User: An aspartate, right beside a run of closely spaced cysteines, marks the site on this target, a bacterial 2Fe-2S ferredoxin-type domain-containing protein. The binder is an antibody Fv.

Target: MKVTFEFSDSPEVVAEVNAGESLMRVALDHGIPGIYGDCGGQCACATCHIYIDAAWIDRIGTPEPGSTEEALLEGAPADVESNSRLACQVVLTDDLNGLVVRVPEGQ

Starting design: VH: EVQLVQSGAEVKKPGSSVKVSCKASGGSFRYSEFSWVRQAPGQGLEWMGGIFVLNGTTNYAQKFQGRVTITADESTSTAYMELSSLRSEDTAVYYCARQDHGKMGQPVSWGQGTLVTVSS VL: NFMLTQPHSVSESPGKTVTISCTRSSGSILWGPVYWYQQRPGSAPTTVIYRNDFRPSGVPDRFSGSIDSSSNSASLTISGLKTEDEADYYCQSSDEDDGIRVFGGGTKLTVL

The predicted pose of the binder on its target:
């Protein structure tokens, strides 16, 4: 399956991956600048913050109100938007083939 | 400026427990990860375990599982490490280390260390 | 469960460049950010590199970090070596899914 990482100031990166991996693992394996995973995917940091493309946000969903993910995003250095997620919280499934995400500036 | 101040040196008997404190100032305590790292005389750094304050998750190195307890108290901005069933080989300097995960690109800050001597 | 392997010691003359390696035994070096710590005798460690290649404020730009995925390793490079750089250096990384942190065995840098 394919995942596309978009940047404001650089060419996009297309990653070919297998279903079952987290979006954070895919980003780390492909050296995506701006995604660091400082807490190792423990949902304890916002260093894997990404924006989900509008075509995909309804399928992936938004953070649960009152959740740890929501609290971490509020503390993130990059602006939180309605399509913000932590990449460690997004598990890639076959129905997400062609997923497009945008890497926040200033991470 | 993040600062970590640890409790003072302790001398303990074999079989007892020790609890070391690490008071943090500056940064965001809520978004911090605290690690406890020890160094026996003439030896390298050894990670014992850590805590993520926001969700309370603790992780322990297998070597210390069952003997170490790490906690955090947001009201006092203090992390704690308790090591039980002490032996002479537990004689070491114990460091707390902090990473603030609520800000981009924060380096790890280190406490001054706490000498724990275990002797009969 | 992985190990980080560092050379036990390295030495070099003032003004020269030294590189200290940190090789991950299993999994990928990419799966966790690498940190480098300097420890002078009798002192607490201090951070010289975080997140693979970032320098904290106050660390000279002659300290640099790098990642080599093909050799599954990280490196600390110190150029323009000074006698004050004589210290022990430790790398650290994490296991990607369990929050476990791993230190390398440490490298004693001697400046001759």
């Amino acid at each position: 399956m394919k995942v596309t990482f978009e940047f404001s100031d650089s060419p996009e990166v297309v990653a070919e991956v297998n279903a079952g991996e987290s979006l954070m693992r895919v980003a780390l394996d492909h050296g995506i600048p701006g995604i660091y995973g400082d807490c190792g995917g423990q949902c304890a940091c916002a260093t894997c913050h990404i924006y989900i493309d509008a075509a995909w946000i309804d399928r992936i969903g938004t953070p649960e109100p009152g959740s740890t993910e929501e609290a971490l995003l509020e503390g993130a250095p990059a602006d939180v938007e309605s399509n913000s997620r932590l990449a460690c919280q997004v598990v890639l499934t076959d129905d997400l083939n062609g997923l497009v995400v945008r890497v926040p500036e200033g991470q | 400026e993040v600062q970590l101040v640890q409790s003072g040196a302790e001398v303990k008997k074999p079989g007892s427990s020790v609890k070391v404190s690490c008071k943090a100032s500056g940064g965001s305590f809520r978004y911090s990860e605290f690690s406890w790292v020890r160094q026996a005389p003439g030896q390298g750094l050894e990670w014992m375990g850590g805590i993520f304050v926001l969700n309370g998750t603790t992780n322990y190195a297998q070597k210390f599982q069952g003997r170490v307890t790490i906690t955090a108290d947001e009201s006092t901005s203090t992390a704690y490490m308790e090591l039980s069933s002490l032996r002479s080989e537990d004689t070491a300097v114990y460091y707390c280390a902090r990473q603030d995960h609520g800000k981009m690109g924060q380096p790890v800050s280190w406490g001054q260390g706490t000498l724990v001597t275990v002797s009969s | 469960n992985f190990m980080l392997t560092q050379p036990h010691s390295v030495s070099e003359s003032p003004g020269k460049t030294v590189t200290i390696s940190c090789t991950r035994s299993s999994g990928s070096i990419l799966w966790g950010p690498v940190y480098w710590y300097q420890q002078r005798p009798g002192s607490a460690p201090t951070t010289v590199i975080y997140r693979n290649d970032f320098r904290p404020s106050g660390v000279p730009d002659r300290f640099s970090g790098s990642i080599d995925s093909s050799s599954n390793s990280a490196s600390l490079t110190i150029s323009g070596l000074k006698t004050e750089d004589e210290a022990d250096y430790y790398c650290q990384s994490s296991d990607e899914d369990d929050g476990i942190r791993v230190f390398g065995g440490g490298t004693k840098l001697t400046v001759l």

How should I read the comparisons?

Advisor: Every structure and binding outcome here is a model's prediction, not a measurement. Numbering runs sequentially along each chain. Antibody residues are labelled heavy or light, and the rest are the target's. Each step is compared with the working design, the best so far.

User: What comes of pairing heavy Met104Gly with light Glu96Phe?

Advisor: The methionine, in CDR-H3, rests against Pro77, Gly106 and Gln107, while the glutamate, in CDR-L3, forms a salt bridge with Arg25. The pair outperforms the start in silico and becomes the working design. Light Phe96 lies against Met24, Arg25 and Leu28, heavy Gly104 only grazes the target, and light Arg51 gains a hydrogen bond to the Gln107 backbone. Covering a nonpolar patch may help, though the two replacements are not separated here.

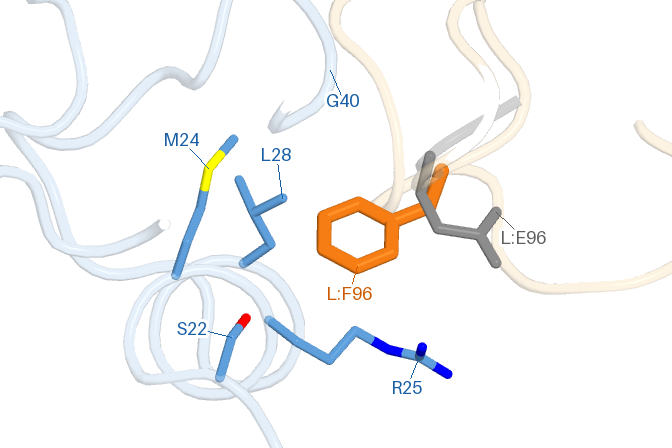
Light Glu96Phe near Met24, Arg25 and Leu28, with the old side chain gray, the new one orange and target residues blue. These views use one predicted model apiece and draw its polar contacts as dashes; the discussion ignores those that don't recur across predictions.

User: And heavy Tyr31Asp?

Advisor: In the starting complex, this CDR-H1 tyrosine hydrogen-bonds to the Ala71 backbone and touches Leu72. Predicted affinity falls, so the tyrosine stays. No reliable pose emerges, but a short, charged aspartate can neither donate that bond nor cover a leucine well, which may explain the loss.

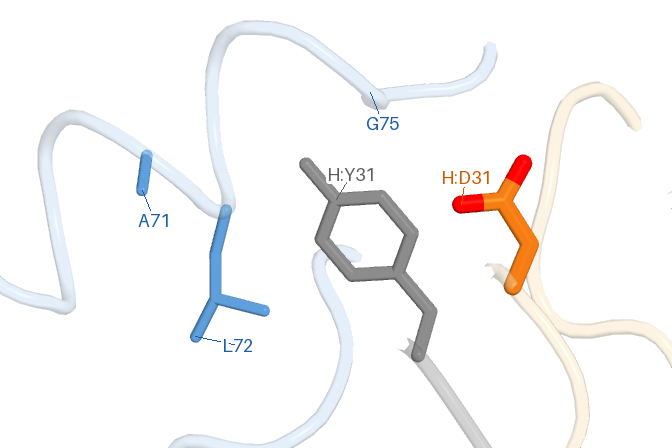
Heavy Tyr31Asp beside Ala71, Leu72 and Gly75.

User: What about light Phe96Leu?

Advisor: The ring spans Met24, Arg25 and Leu28. The variant scores about level with the working design, which keeps phenylalanine. Leucine retains contact only with Arg25, suggesting that a smaller nonpolar side chain is enough here.

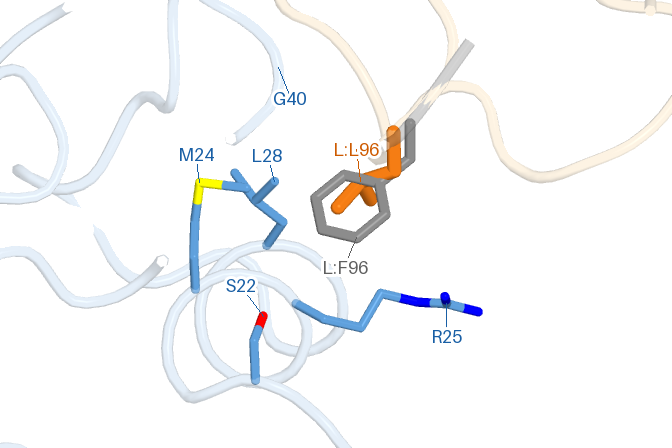
Light Phe96Leu beside Met24, Arg25 and Leu28.

User: How does light Leu30Trp fare?

Advisor: This CDR-L1 leucine sits against Asp29. The replacement underperforms in silico and is dropped. The model cannot place the complex with confidence, so crowding by the larger ring is only a guess.

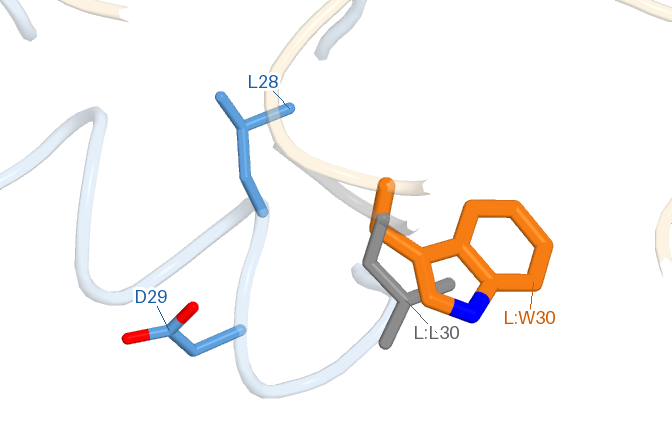
Light Leu30Trp next to Leu28 and Asp29.

User: Suppose light Arg51Asn and light Arg101His come together.

Advisor: Light Arg51, in CDR-L2, forms a salt bridge with Asp38, touches Tyr36 and bonds to the Gln107 backbone. Light Arg101, in CDR-L3, hydrogen-bonds to the Asp38 backbone. Predicted affinity falls sharply, and both arginines stay. There is no trustworthy pose to inspect. Removing positive charge around Asp38 is a plausible cause, but this step cannot divide the blame.

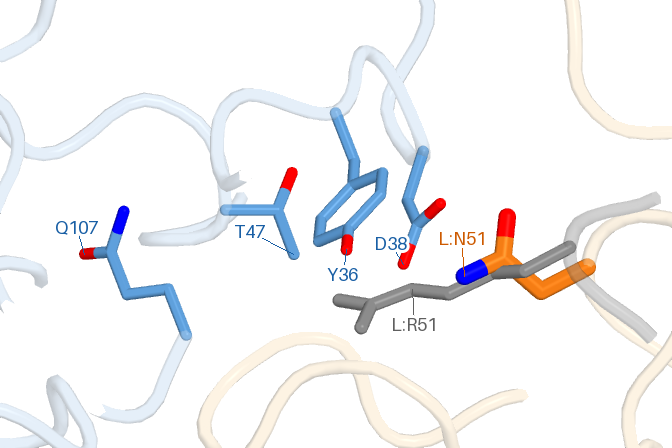
Light Arg51Asn among Tyr36, Asp38 and Gln107.

User: What does heavy Gly104Trp do?

Advisor: The glycine just brushes Pro77 and Gln107. Predicted affinity hardly moves, and glycine is retained. Tryptophan finds no lasting contact, while heavy Asn55 reaches Thr68 and light Arg51 loses its bond to Gln107. The position seems to tolerate bulk without profiting from it.

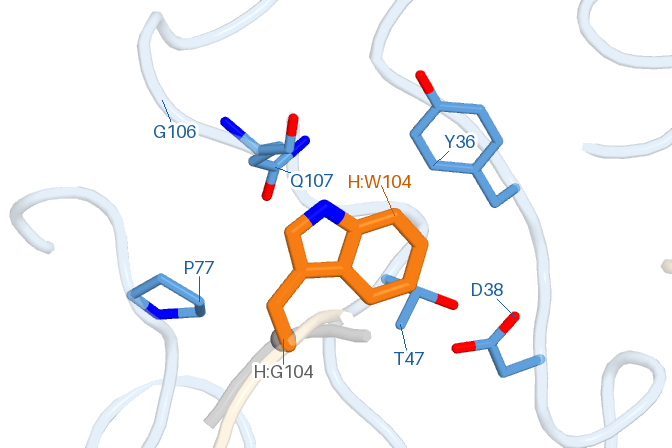
Heavy Gly104Trp near Pro77, Gly106 and Gln107.

User: And heavy Phe52Ile?

Advisor: This CDR-H2 ring lies on Cys39, Gln42 and Ala44 in the cysteine loop. The result is roughly a tie in silico, so phenylalanine remains. Isoleucine touches only Ala44, which heavy His101 now meets too. Heavy Asn55 loses its bond to the Cys43 backbone, and light Phe54 leaves Tyr36. A branched nonpolar side chain apparently fills the space adequately.

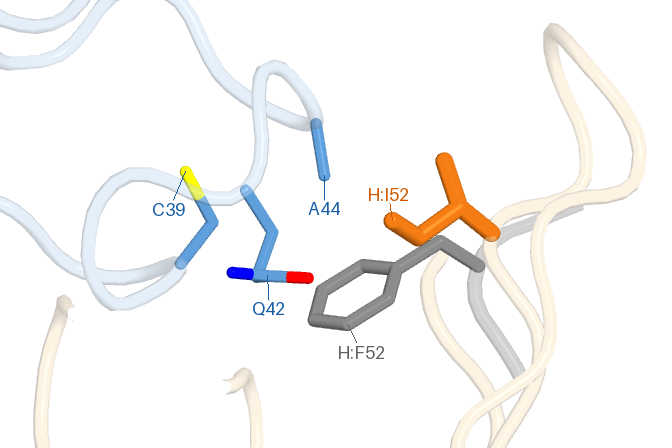
Heavy Phe52Ile by Cys39, Gln42 and Ala44.

User: What happens with light Asp98Ser?

Advisor: The aspartate, in CDR-L3, scarcely reaches Gln42. This variant scores above the working design and takes its place. Serine is just as peripheral, but light Phe96 gains a backbone-to-backbone hydrogen bond with Gly41, light Pro33 meets Gly37, and heavy Asn55 trades its Cys43 bond for contact with Thr68. The benefit looks indirect: shedding the charge may let the loop settle closer.

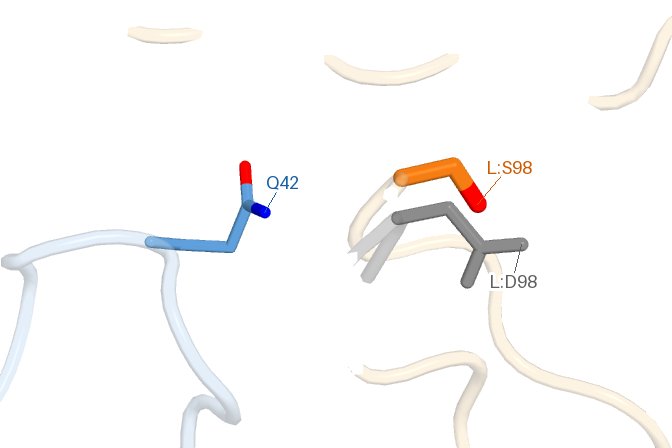
Light Asp98Ser near Gln42.

User: How about light Arg51Met?

Advisor: The arginine lies against Tyr36, pairs with Asp38 and bonds to the Gln107 backbone. Methionine scores far below the working design and is discarded. No dependable pose results. Since methionine is long but uncharged, the charge and hydrogen bonding probably matter more than reach, which also fits the earlier step with asparagine.

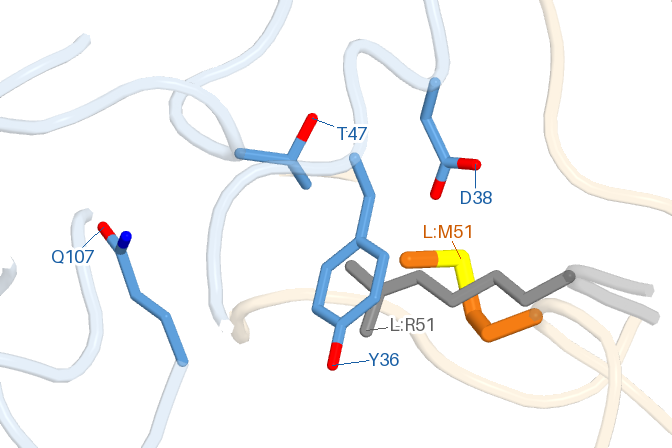
Light Arg51Met among Tyr36, Asp38 and Gln107.

User: What if heavy Phe52Gly is combined with light Leu30Tyr?

Advisor: The phenylalanine covers Cys39, Gln42 and Ala44, and the leucine touches Asp29. The combination underperforms in silico, so neither is kept. Tyrosine still meets Asp29, but glycine makes no steady contact, and heavy Glu33 now lies against Cys39 and Ala44. Heavy Asn55 regains its Cys43 bond, while light Phe96 loses its bond with Gly41. Lost nonpolar cover, an unwelcome ring at light position 30, or both could be responsible.

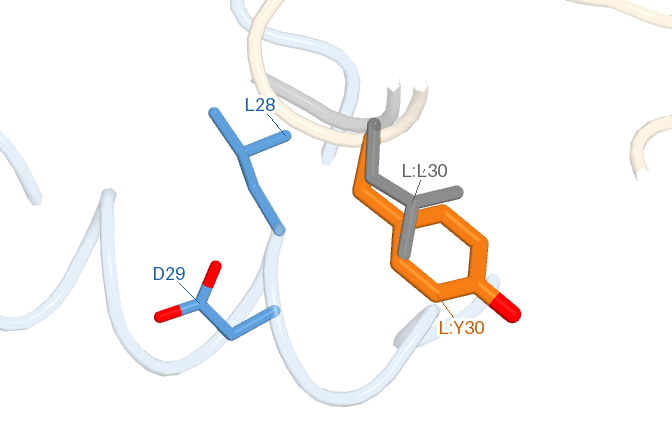
Light Leu30Tyr next to Leu28 and Asp29.

User: And heavy Gly102Ala with light Arg101Trp?

Advisor: The CDR-H3 glycine skims Gly75, and the arginine bonds to the Asp38 backbone. Predicted affinity is essentially unchanged, and the working design stands. Alanine also skims Gly75, while tryptophan has no stable partner. Heavy Tyr31 adds packing against Ala71, and light Arg51 loses its Gln107 bond. Light Arg101 thus looks replaceable, pointing to light Arg51 as the likelier cause when both arginines are replaced.

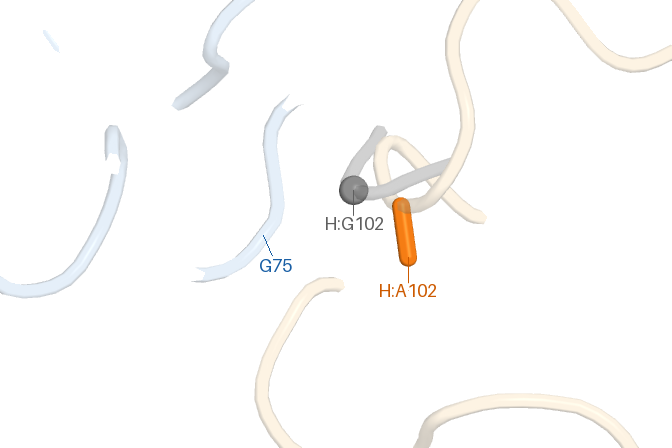
Heavy Gly102Ala beside Gly75.

User: What about heavy Leu54Val plus light Gly99Asp?

Advisor: The CDR-H2 leucine rests on Ala71 and Leu72 of a target helix, and the CDR-L3 glycine grazes Gln42. This pair scores below the working design and is set aside. Valine keeps only Leu72. The aspartate hydrogen-bonds to Gln42, but light Phe96 and light Asp97 lose their backbone bonds to that residue, and light Phe96 leaves Gly40. The new bond may displace existing ones, or the shorter valine may cover too little helix.

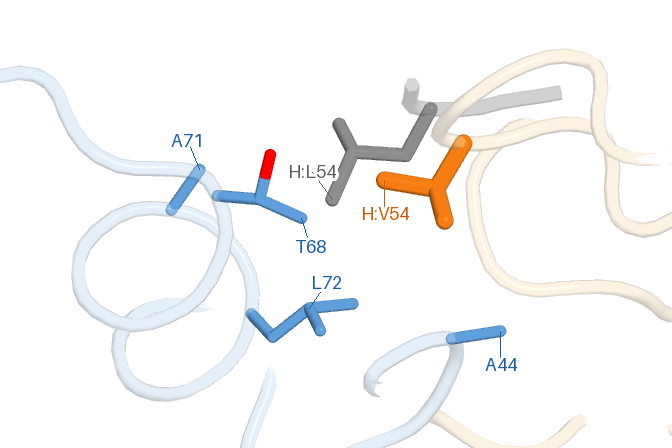
Heavy Leu54Val near Thr68, Ala71 and Leu72.

User: How do heavy His101Leu and light Phe96Glu do together?

Advisor: The CDR-H3 histidine touches Asp38 and Cys45. The phenylalanine by now contacts Met24, Arg25, Leu28, Gly40 and Gly41, and its backbone bonds to Gly41 and Gln42. Predicted affinity falls, and neither carries forward. Leucine keeps the histidine's contacts. Glutamate restores the Arg25 salt bridge and holds the Gln42 bond but gives up the packing and the Gly41 bond. Light Pro33 also leaves Gly37, and heavy Asn55 regains Cys43. Together with the first step, this suggests that nonpolar cover is worth more than the salt bridge, although neither step isolates it.

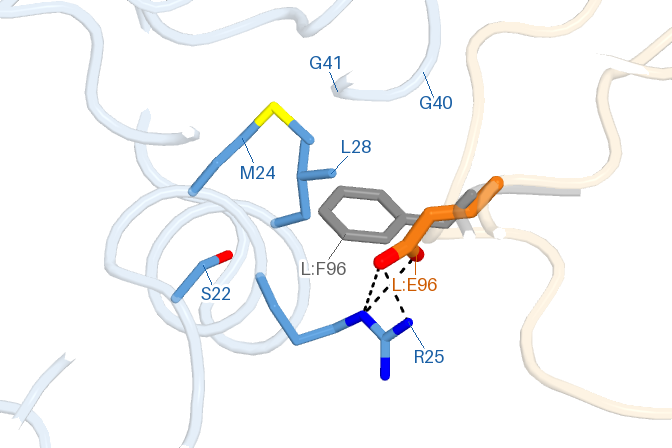
Light Phe96Glu beside Met24, Arg25, Leu28 and Gly41.

User: What does heavy Asn55Val do?

Advisor: In the working design, this CDR-H2 asparagine touches only Thr68. Predicted affinity rises, and valine is carried forward. It nestles among Ala44, Thr68 and Leu72, though light Phe96 loses its backbone bond to Gln42. A compact hydrophobic side chain probably suits this largely nonpolar spot between loop and helix better than an amide does.

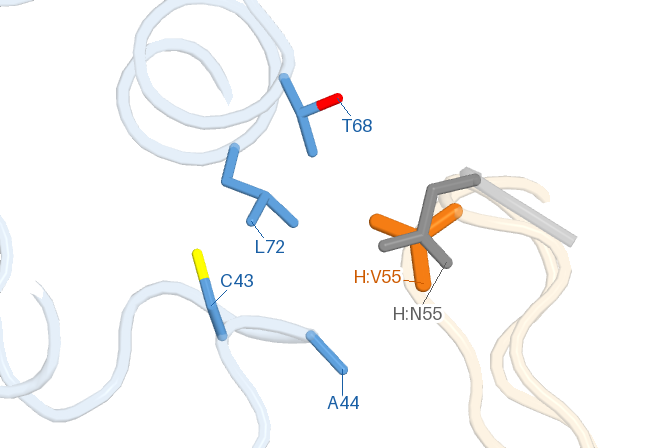
Heavy Asn55Val among Ala44, Thr68 and Leu72.

User: And heavy Lys103Phe?

Advisor: The CDR-H3 lysine makes only glancing contact with Pro77. The variant scores on a par with the working design, so lysine stays. Phenylalanine lies against Gly75 and forms a backbone-to-backbone bond with it, and heavy Tyr31 touches Leu72. The contacts do not explain why these additions bring no gain.

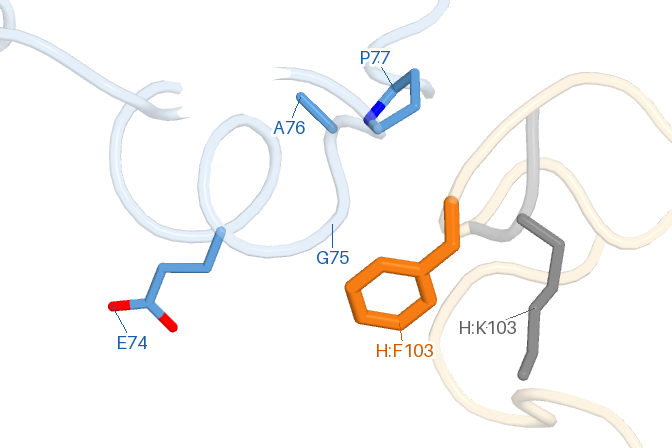
Heavy Lys103Phe near Gly75 and Pro77.

User: Which design is best overall?

Advisor: It carries heavy Asn55Val, heavy Met104Gly, light Glu96Phe and light Asp98Ser. It far outperforms the start in silico, with moderate confidence in the predicted interface.

Final design: VH: EVQLVQSGAEVKKPGSSVKVSCKASGGSFRYSEFSWVRQAPGQGLEWMGGIFVLVGTTNYAQKFQGRVTITADESTSTAYMELSSLRSEDTAVYYCARQDHGKGGQPVSWGQGTLVTVSS VL: NFMLTQPHSVSESPGKTVTISCTRSSGSILWGPVYWYQQRPGSAPTTVIYRNDFRPSGVPDRFSGSIDSSSNSASLTISGLKTEDEADYYCQSSDFDSGIRVFGGGTKLTVL

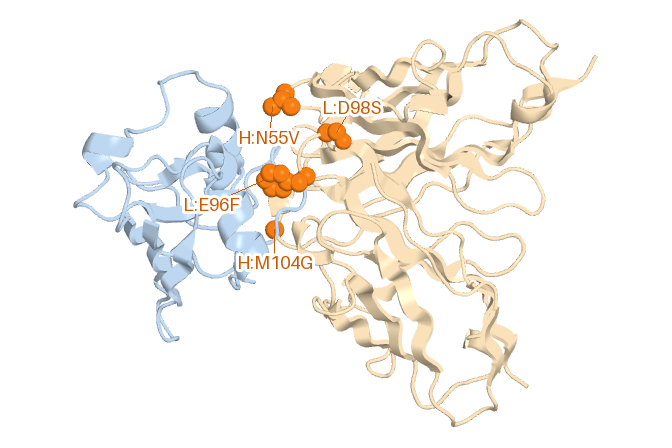
The whole final complex, with the target pale blue, the binder pale orange and side chains that differ from the start as orange spheres.

User: So what does this target want from a binder?

Advisor: The predictions most clearly favor arginine at light position 51, paired with Asp38. They also favor nonpolar side chains around the cysteine loop: valine at heavy 55, phenylalanine or isoleucine at heavy 52, and probably phenylalanine or leucine at light 96, against Arg25. Along the helices, they support keeping heavy Tyr31 near Ala71, light Leu30 near Asp29 and, less certainly, heavy Leu54 on Leu72. Serine is preferred to aspartate at light 98.

They argue against removing the charge at light 51, or placing aspartate at heavy 31 or tryptophan at light 30. Paired replacements also cast doubt on glycine at heavy 52, tyrosine at light 30 and acidic residues at light 96 and 99. Larger side chains at heavy 102 to 104 bring no predicted benefit.